Designing a nanobody against a DUF5615 domain-containing protein

The binder covers a surface made of helices, strands and loops on a DUF5615 domain-containing protein from Chloroflexota. The helical part offers hydrophobic side chains flanked by charged ones, while the strands and loops add a tyrosine, valines and backbone groups available for hydrogen bonds.

Target sequence: MKEEDNKTPPKLLLDEHIWLYLAKLLREQGFDVTHVNEVDLVATPDNKIMEYAISKKMAVVTFNIKDYIPLAIQYVEDGKEHYGVVVSKELSRGELQKRVIKLLKNVTAEELMNSVRYL

Starting nanobody sequence: QVQLVESGGGLVQAGGSLRLSCAASGSTSSIVVVGWYRQAPGKERELVAAILTGDGTTYYADSVKGRFTISRDNAKNTVYLQMNSLKPEDTAVYYCAANASTRKSLYWGQGTQVTVSS

The two are predicted to dock like this:
Amino acid sequence: MKEEDNKTPPKLLLDEHIWLYLAKLLREQGFDVTHVNEVDLVATPDNKIMEYAISKKMAVVTFNIKDYIPLAIQYVEDGKEHYGVVVSKELSRGELQKRVIKLLKNVTAEELMNSVRYL
Amino acid sequence: QVQLVESGGGLVQAGGSLRLSCAASGSTSSIVVVGWYRQAPGKERELVAAILTGDGTTYYADSVKGRFTISRDNAKNTVYLQMNSLKPEDTAVYYCAANASTRKSLYWGQGTQVTVSS
Repeated sequence: MKEEDNKTPPKLLLDEHIWLYLAKLLREQGFDVTHVNEVDLVATPDNKIMEYAISKKMAVVTFNIKDYIPLAIQYVEDGKEHYGVVVSKELSRGELQKRVIKLLKNVTAEELMNSVRYL
Repeated sequence: QVQLVESGGGLVQAGGSLRLSCAASGSTSSIVVVGWYRQAPGKERELVAAILTGDGTTYYADSVKGRFTISRDNAKNTVYLQMNSLKPEDTAVYYCAANASTRKSLYWGQGTQVTVSS
């Protein structure tokens, strides 16, 4: 692992139920954040969203705890890497922004790999 | 390195209860999620419940929701599965598994047998 990778914020892919504009706001602050709407993944099955995120070395941020916790655990059980899954219940836009910024400032991409975290 | 040791399995009549324990030792601070799996003879292993170690968020498979409760004692590094209203179809070997941050595979316990008689 390169030294810079130990300090690098995770790259984030926000799922379709998360406030779309948040991705733009965070990019304006210098973070690497993409929304599934921006890459034409709206109405796409969760496993395909996960495959896309992995191809781009992104963590998925989602309100869909029921589907993403077992999916993430299955990846590790199968010996496959992922770049993180961050789950949450639905939050107000202000609280969501606050918690995602806190994640980006306090958790490295390396620390998030192959793990499931609560936002 | 993490070791997981299950206990609490046994024979119980339908409608009864059992409490399984999964004690973790070793480098436990890296564990981010603990799950309970079960495997009946001739069946694939299935995830029945999981708990995130950070905030205690839980997951349950539909087949056990409302009957099983997963919980964690942070001080003892132990995860519990309280199994109520047991049915013969719950008969299986129950395994504890842990996902550690950055690790590409799960840690597994040895399994504990649960047998529910009708």

All structures and outcomes here are computed predictions, plausible but unverified by experiment. Numbering runs sequentially along each chain and follows no antibody scheme. Each variant is made from the incumbent, the best design so far, and compared with it.

1. Do D55N and L106I together compromise recognition, given that D55 in CDR2 touches target Y118 and L106 in CDR3 lies against target V76 and E77? Yes, predicted recognition is severely compromised. The variant cannot be placed reliably on the target, and the loss cannot be assigned to either replacement alone.

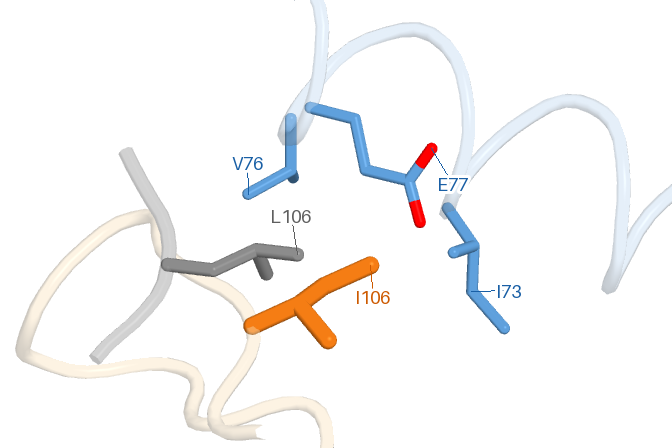
The binder's L106I replacement is shown with the old side chain in gray, the new one in orange and target I73, V76 and E77 in blue. Each close-up shows one of several predicted models, with close polar atoms joined by dashes; the discussion ignores those that don't recur across predictions.

2. Is S101I better, worse or a tie, when the CDR3 serine it replaces hydrogen-bonds to the backbone of target E111? Far worse, by prediction. No dependable binding arrangement emerges, perhaps because a bulky, branched isoleucine does not fit so close to the target's backbone.

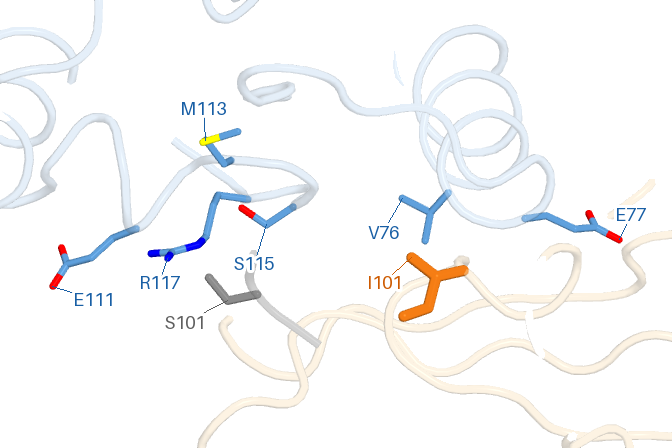
S101I is laid onto the incumbent's pose, with target E111, M113, S115 and R117 among the residues drawn.

3. If the goal is tighter binding, is it worth synthesizing Y59M, which replaces a CDR2 tyrosine resting on target I69 and P70? No, it is predicted to bind far worse. Its position on the target is uncertain. A flat, rigid ring probably covers this hydrophobic patch of helix in a way that flexible methionine cannot.

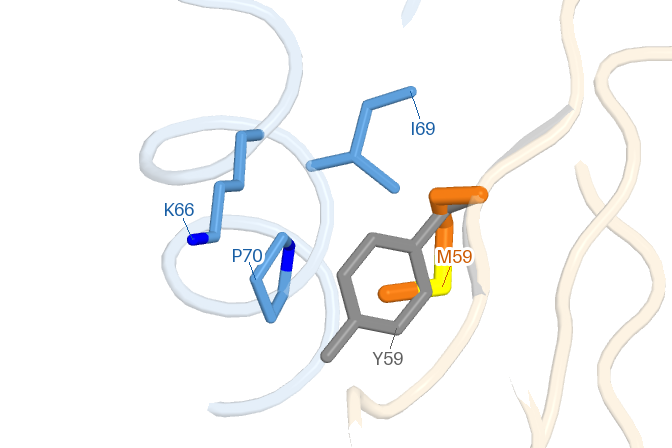
Y59M is laid onto the incumbent's pose beside target K66, I69 and P70.

4. Does D55Y, which puts an aromatic ring in place of the aspartate touching target Y118, compromise recognition? Probably, though the prediction leaves some doubt. The new tyrosine reaches target I65, V87, S88, K89 and Y118. Binder V32 moves from target S115 to V116 and Y118, and binder T53 gains a hydrogen bond to Y118. However, binder Y59 loses target I69, and binder N99 loses its bond to the backbone of target N114. Accommodating the ring may cost more than its contacts repay.

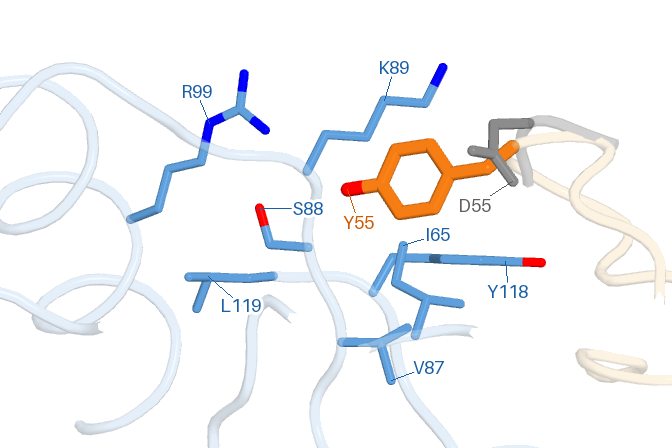
D55Y is shown near target I65, V87, S88, K89 and Y118, with the old binder laid onto the new pose.

5. Which tag fits Y59P with L106A, where the tyrosine covers target I69 and P70 and the leucine meets target V76 and E77: better, worse or tie? Worse, by a large computed margin. No trustworthy complex emerges. Both replacements remove hydrophobic surface, and proline may also distort the backbone, but their effects cannot be separated.

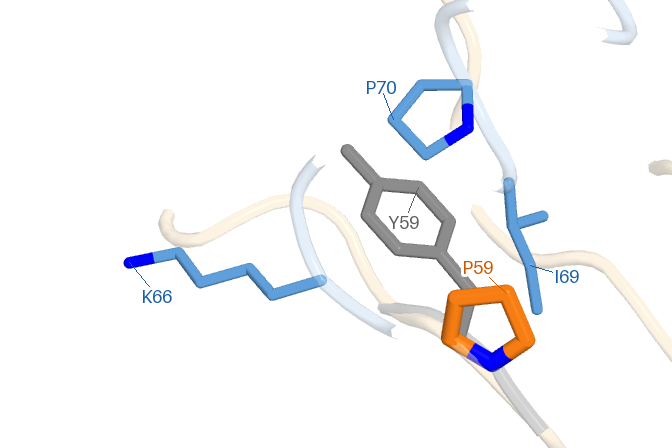
Y59P is overlaid on the incumbent's pose next to target K66, I69 and P70.

6. Is V33I, which enlarges a CDR1 valine lying against target I73, worth making for tighter binding? No, binding is expected to be much weaker. The variant finds no convincing placement. Isoleucine adds only one carbon, which suggests that the fit against this helix has little room to spare.

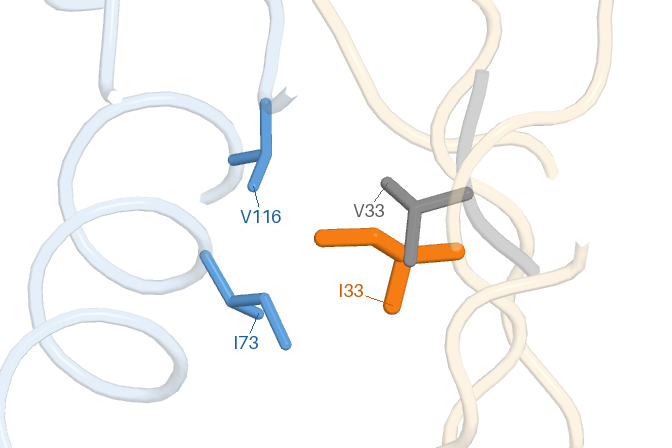
V33I is shown with target I73 and V116.

7. Does recognition suffer from D55G, which removes the acidic side chain touching target Y118? No, predicted recognition improves, and this variant becomes the incumbent. The glycine makes no lasting contact with the target. The gain may come from removing a charge beside a largely hydrophobic patch, or from letting CDR2 turn more easily.

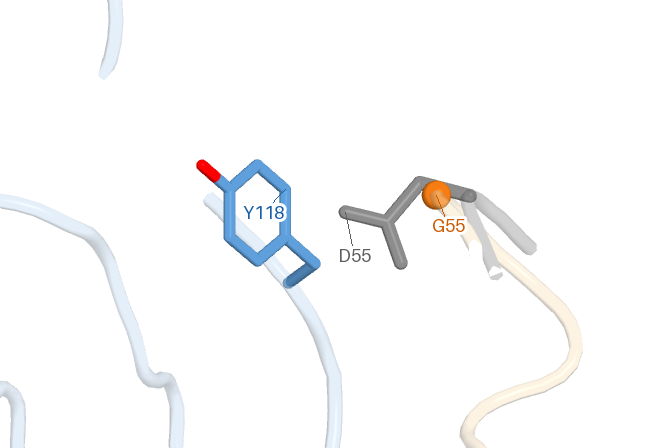
D55G is shown beside target Y118.

8. Is T58V with S101W better, worse or a tie, given that T58 in CDR2 only grazes target I65 and S101 bonds to the backbone of target E111? Much worse in the prediction, with no reliable geometry for the complex. Crowding by tryptophan would agree with the S101I result, although T58V may contribute.

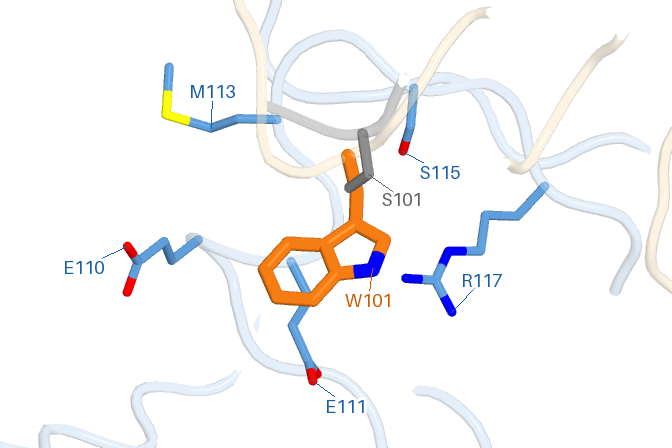
S101W is shown with target E110, E111, M113, S115 and R117.

9. Would L52G with Y59S merit synthesis, when L52 in CDR2 sits against target I69 and V116, and Y59 against target I69 and P70? No, modelled binding is far worse. The binder adopts a different pose, in which the glycine merely brushes target I73 and E77 and the serine skims target I69, I73 and Y118. Shrinking both side chains probably removes the hydrophobic support that positions CDR2.

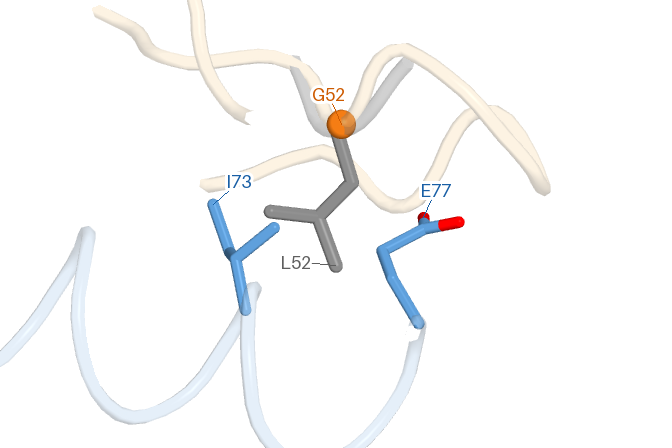
L52G is shown with target I73 and E77, with the old binder laid onto the new pose.

10. Does V32I, at the CDR1 valine that touches target S115, compromise recognition? Yes, predicted recognition falls sharply. The variant cannot be located on the target with any certainty. As at neighboring position 33, even a slightly larger side chain may be too much.

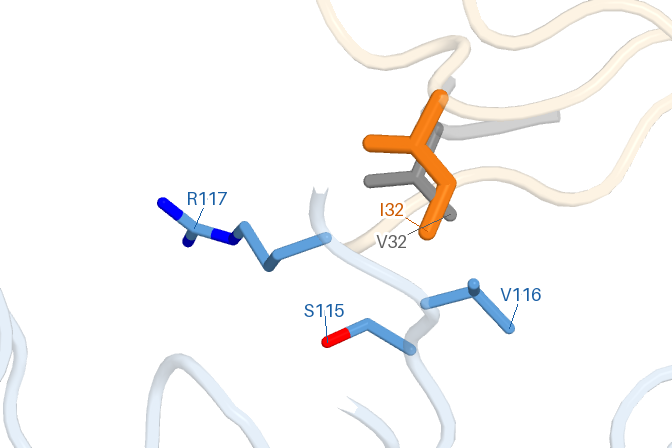
V32I is shown with target S115, V116 and R117.

11. How does L52F with G54K rate, as better, worse or a tie, given that L52 contacts target I69 and V116 and nearby G54 just reaches target Y118? It is computed to be far worse. The pose shifts, with phenylalanine against target I73, S115 and V116 and lysine lightly touching target E111 and S115 through R117. Binder T57 leaves target I65 for V116, and binder K104 gains target G79. Binder V32 loses target S115, and binder N99 its bond to target N114. The added bulk may push CDR2 out of place, though either replacement could be responsible.

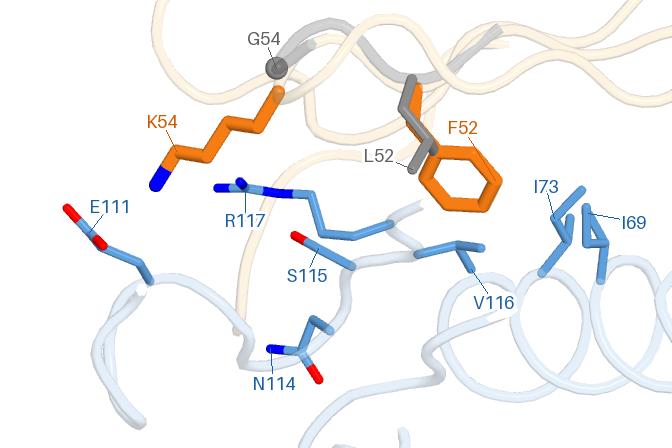
L52F and G54K are shown with target I69, I73, S115, V116 and R117, with the old binder laid onto the new pose.

12. Is R103V worth synthesizing for tighter binding, when this CDR3 arginine has only glancing contact with target V76 and N114? No, it is predicted to bind much more weakly. Valine holds no steady contact, and hydrogen bonds vanish elsewhere: from binder Y37 to target E77, and from binder S101 and T102 to the backbone of target E111 and M113, respectively. The arginine's own contacts do not explain this, but it may help to shape the loop.

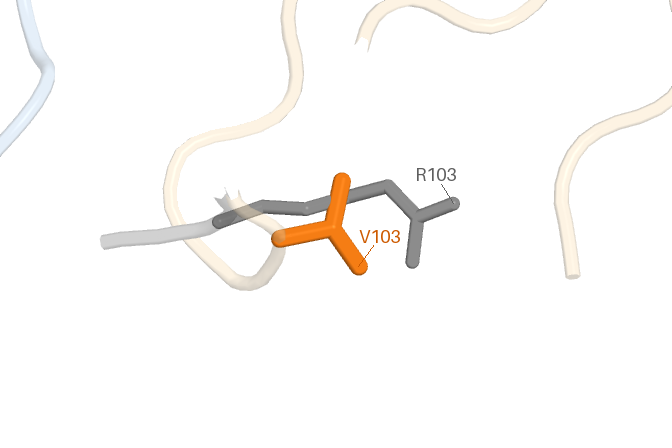
R103V is shown with no target residue close enough to be drawn.

13. Does S101A, which takes the hydroxyl from the serine bonded to the backbone of target E111, compromise recognition? No, modelled recognition improves, and S101A joins D55G in the incumbent. Alanine sits lightly against target E111, M113 and S115, without the hydrogen bond. Taken with the isoleucine and tryptophan variants, this suggests that small size matters more here than that bond.

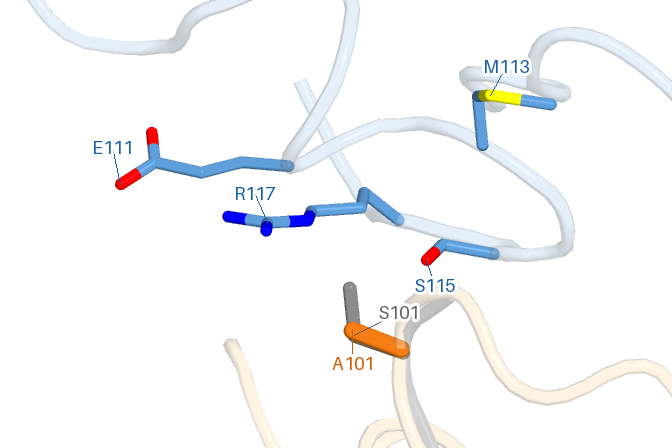
S101A is shown with target E111, M113, S115 and R117.

14. Is G55S with T57V better, worse or a tie, where in CDR2 the glycine has no stable contact and the threonine lies against target I65 and Y118? Better, by prediction, and both replacements pass into the incumbent. Serine now touches target Y118, while valine keeps the threonine's partners. Exchanging a hydroxyl for a methyl plausibly suits those hydrophobic neighbors, and serine restores contact without charge or bulk, but neither is tested alone.

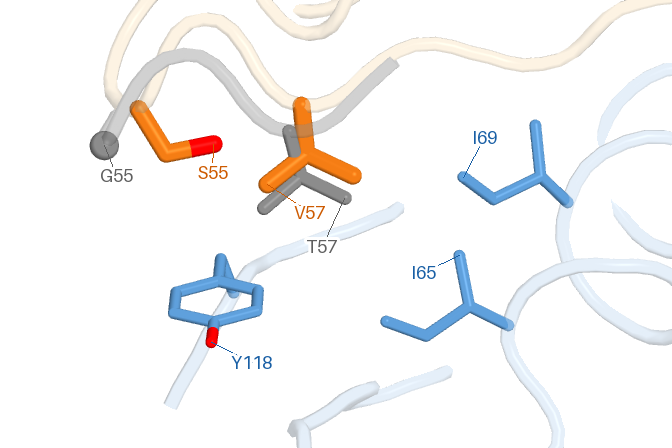
T57V and G55S are shown with target I65, I69 and Y118.

15. Is N99Y worth making, given that this CDR3 asparagine touches target V76 and hydrogen-bonds to the backbone of target N114? No, its expected binding is far worse. Tyrosine keeps both interactions, but the backbone of binder T102 loses its hydrogen bonds to target M113 and N114. The larger ring probably displaces that stretch of the loop.

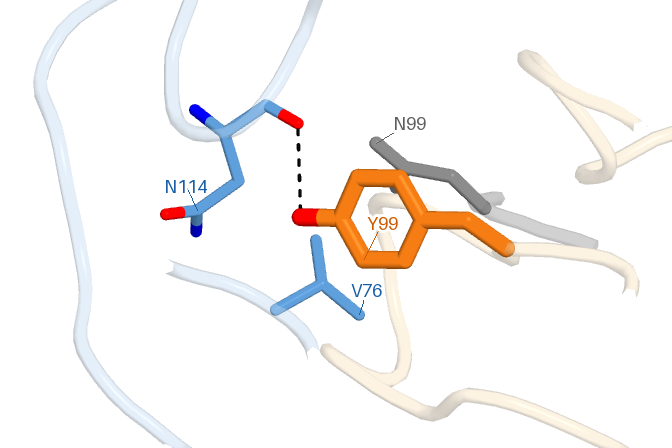
N99Y is shown with target V76 and N114.

16. Does T102I compromise recognition, when the backbone of this CDR3 threonine bonds to target N114 and to the backbone of target M113? Yes, and the predicted loss is large. Isoleucine keeps the bond to M113 but loses the one to N114. The smaller, polar threonine may help hold the backbone in the shape that bond requires.

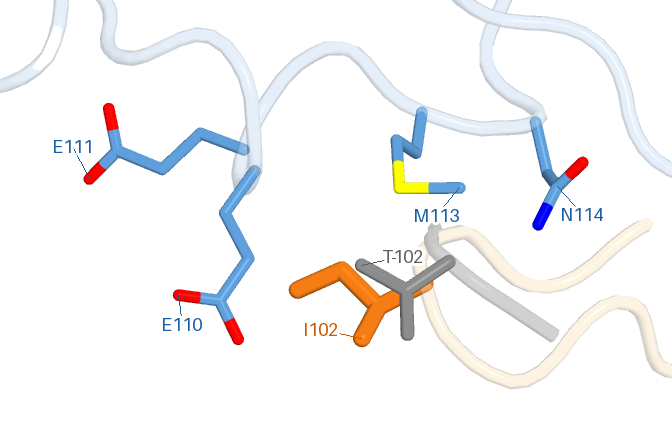
T102I is shown with target E110, E111, M113 and N114.

The best design overall is variant 14, which carries D55S, T57V and S101A relative to the start. It is predicted to bind far better than the starting nanobody, and its interface is modelled with confidence.

Final sequence: QVQLVESGGGLVQAGGSLRLSCAASGSTSSIVVVGWYRQAPGKERELVAAILTGSGVTYYADSVKGRFTISRDNAKNTVYLQMNSLKPEDTAVYYCAANAATRKSLYWGQGTQVTVSS

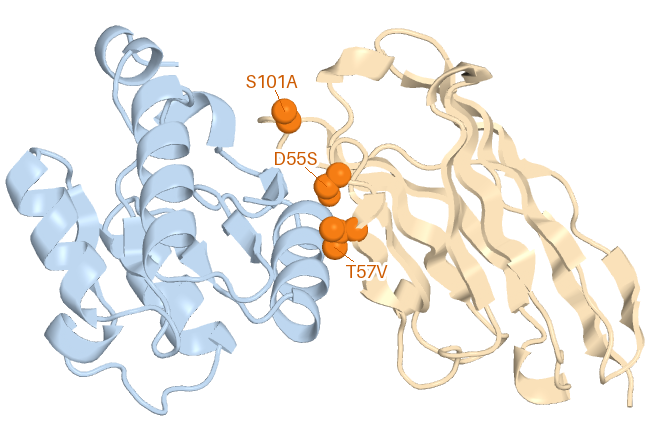
The whole final complex is shown with the target in pale blue, the binder in pale orange and the side chains that differ from the start as orange spheres.

The predictions favor a closely fitted hydrophobic surface over the target's helical face and adjoining strand. Binder V33 meets target I73, L52 meets I69 and V116, and V32 meets S115. Binder Y59 covers target K66, I69 and P70, L47 rests on P70, and L106 spans I73, V76 and E77. Valine is preferred to isoleucine at binder positions 32 and 33, and the aromatic ring at 59 appears important. Leucine remains the safer choice at 52 and 106, although both are changed only alongside other residues. Near target Y118, the favored combination is a small, uncharged residue at 55 with valine at 57.

Polar contacts border this surface. In the binder's framework, Y37 hydrogen-bonds to target E77, while R45 and D62 form salt bridges with target E77 and K66, respectively. In CDR3, the predictions favor N99 and T102 for hydrogen bonding to the target's M113 and N114 loop, a very small side chain at 101, and arginine retained at 103. They argue against adding bulk at 55, 99, 101 or 102, stripping hydrophobic side chains from CDR2, and assuming that a residue with little direct contact is free to change.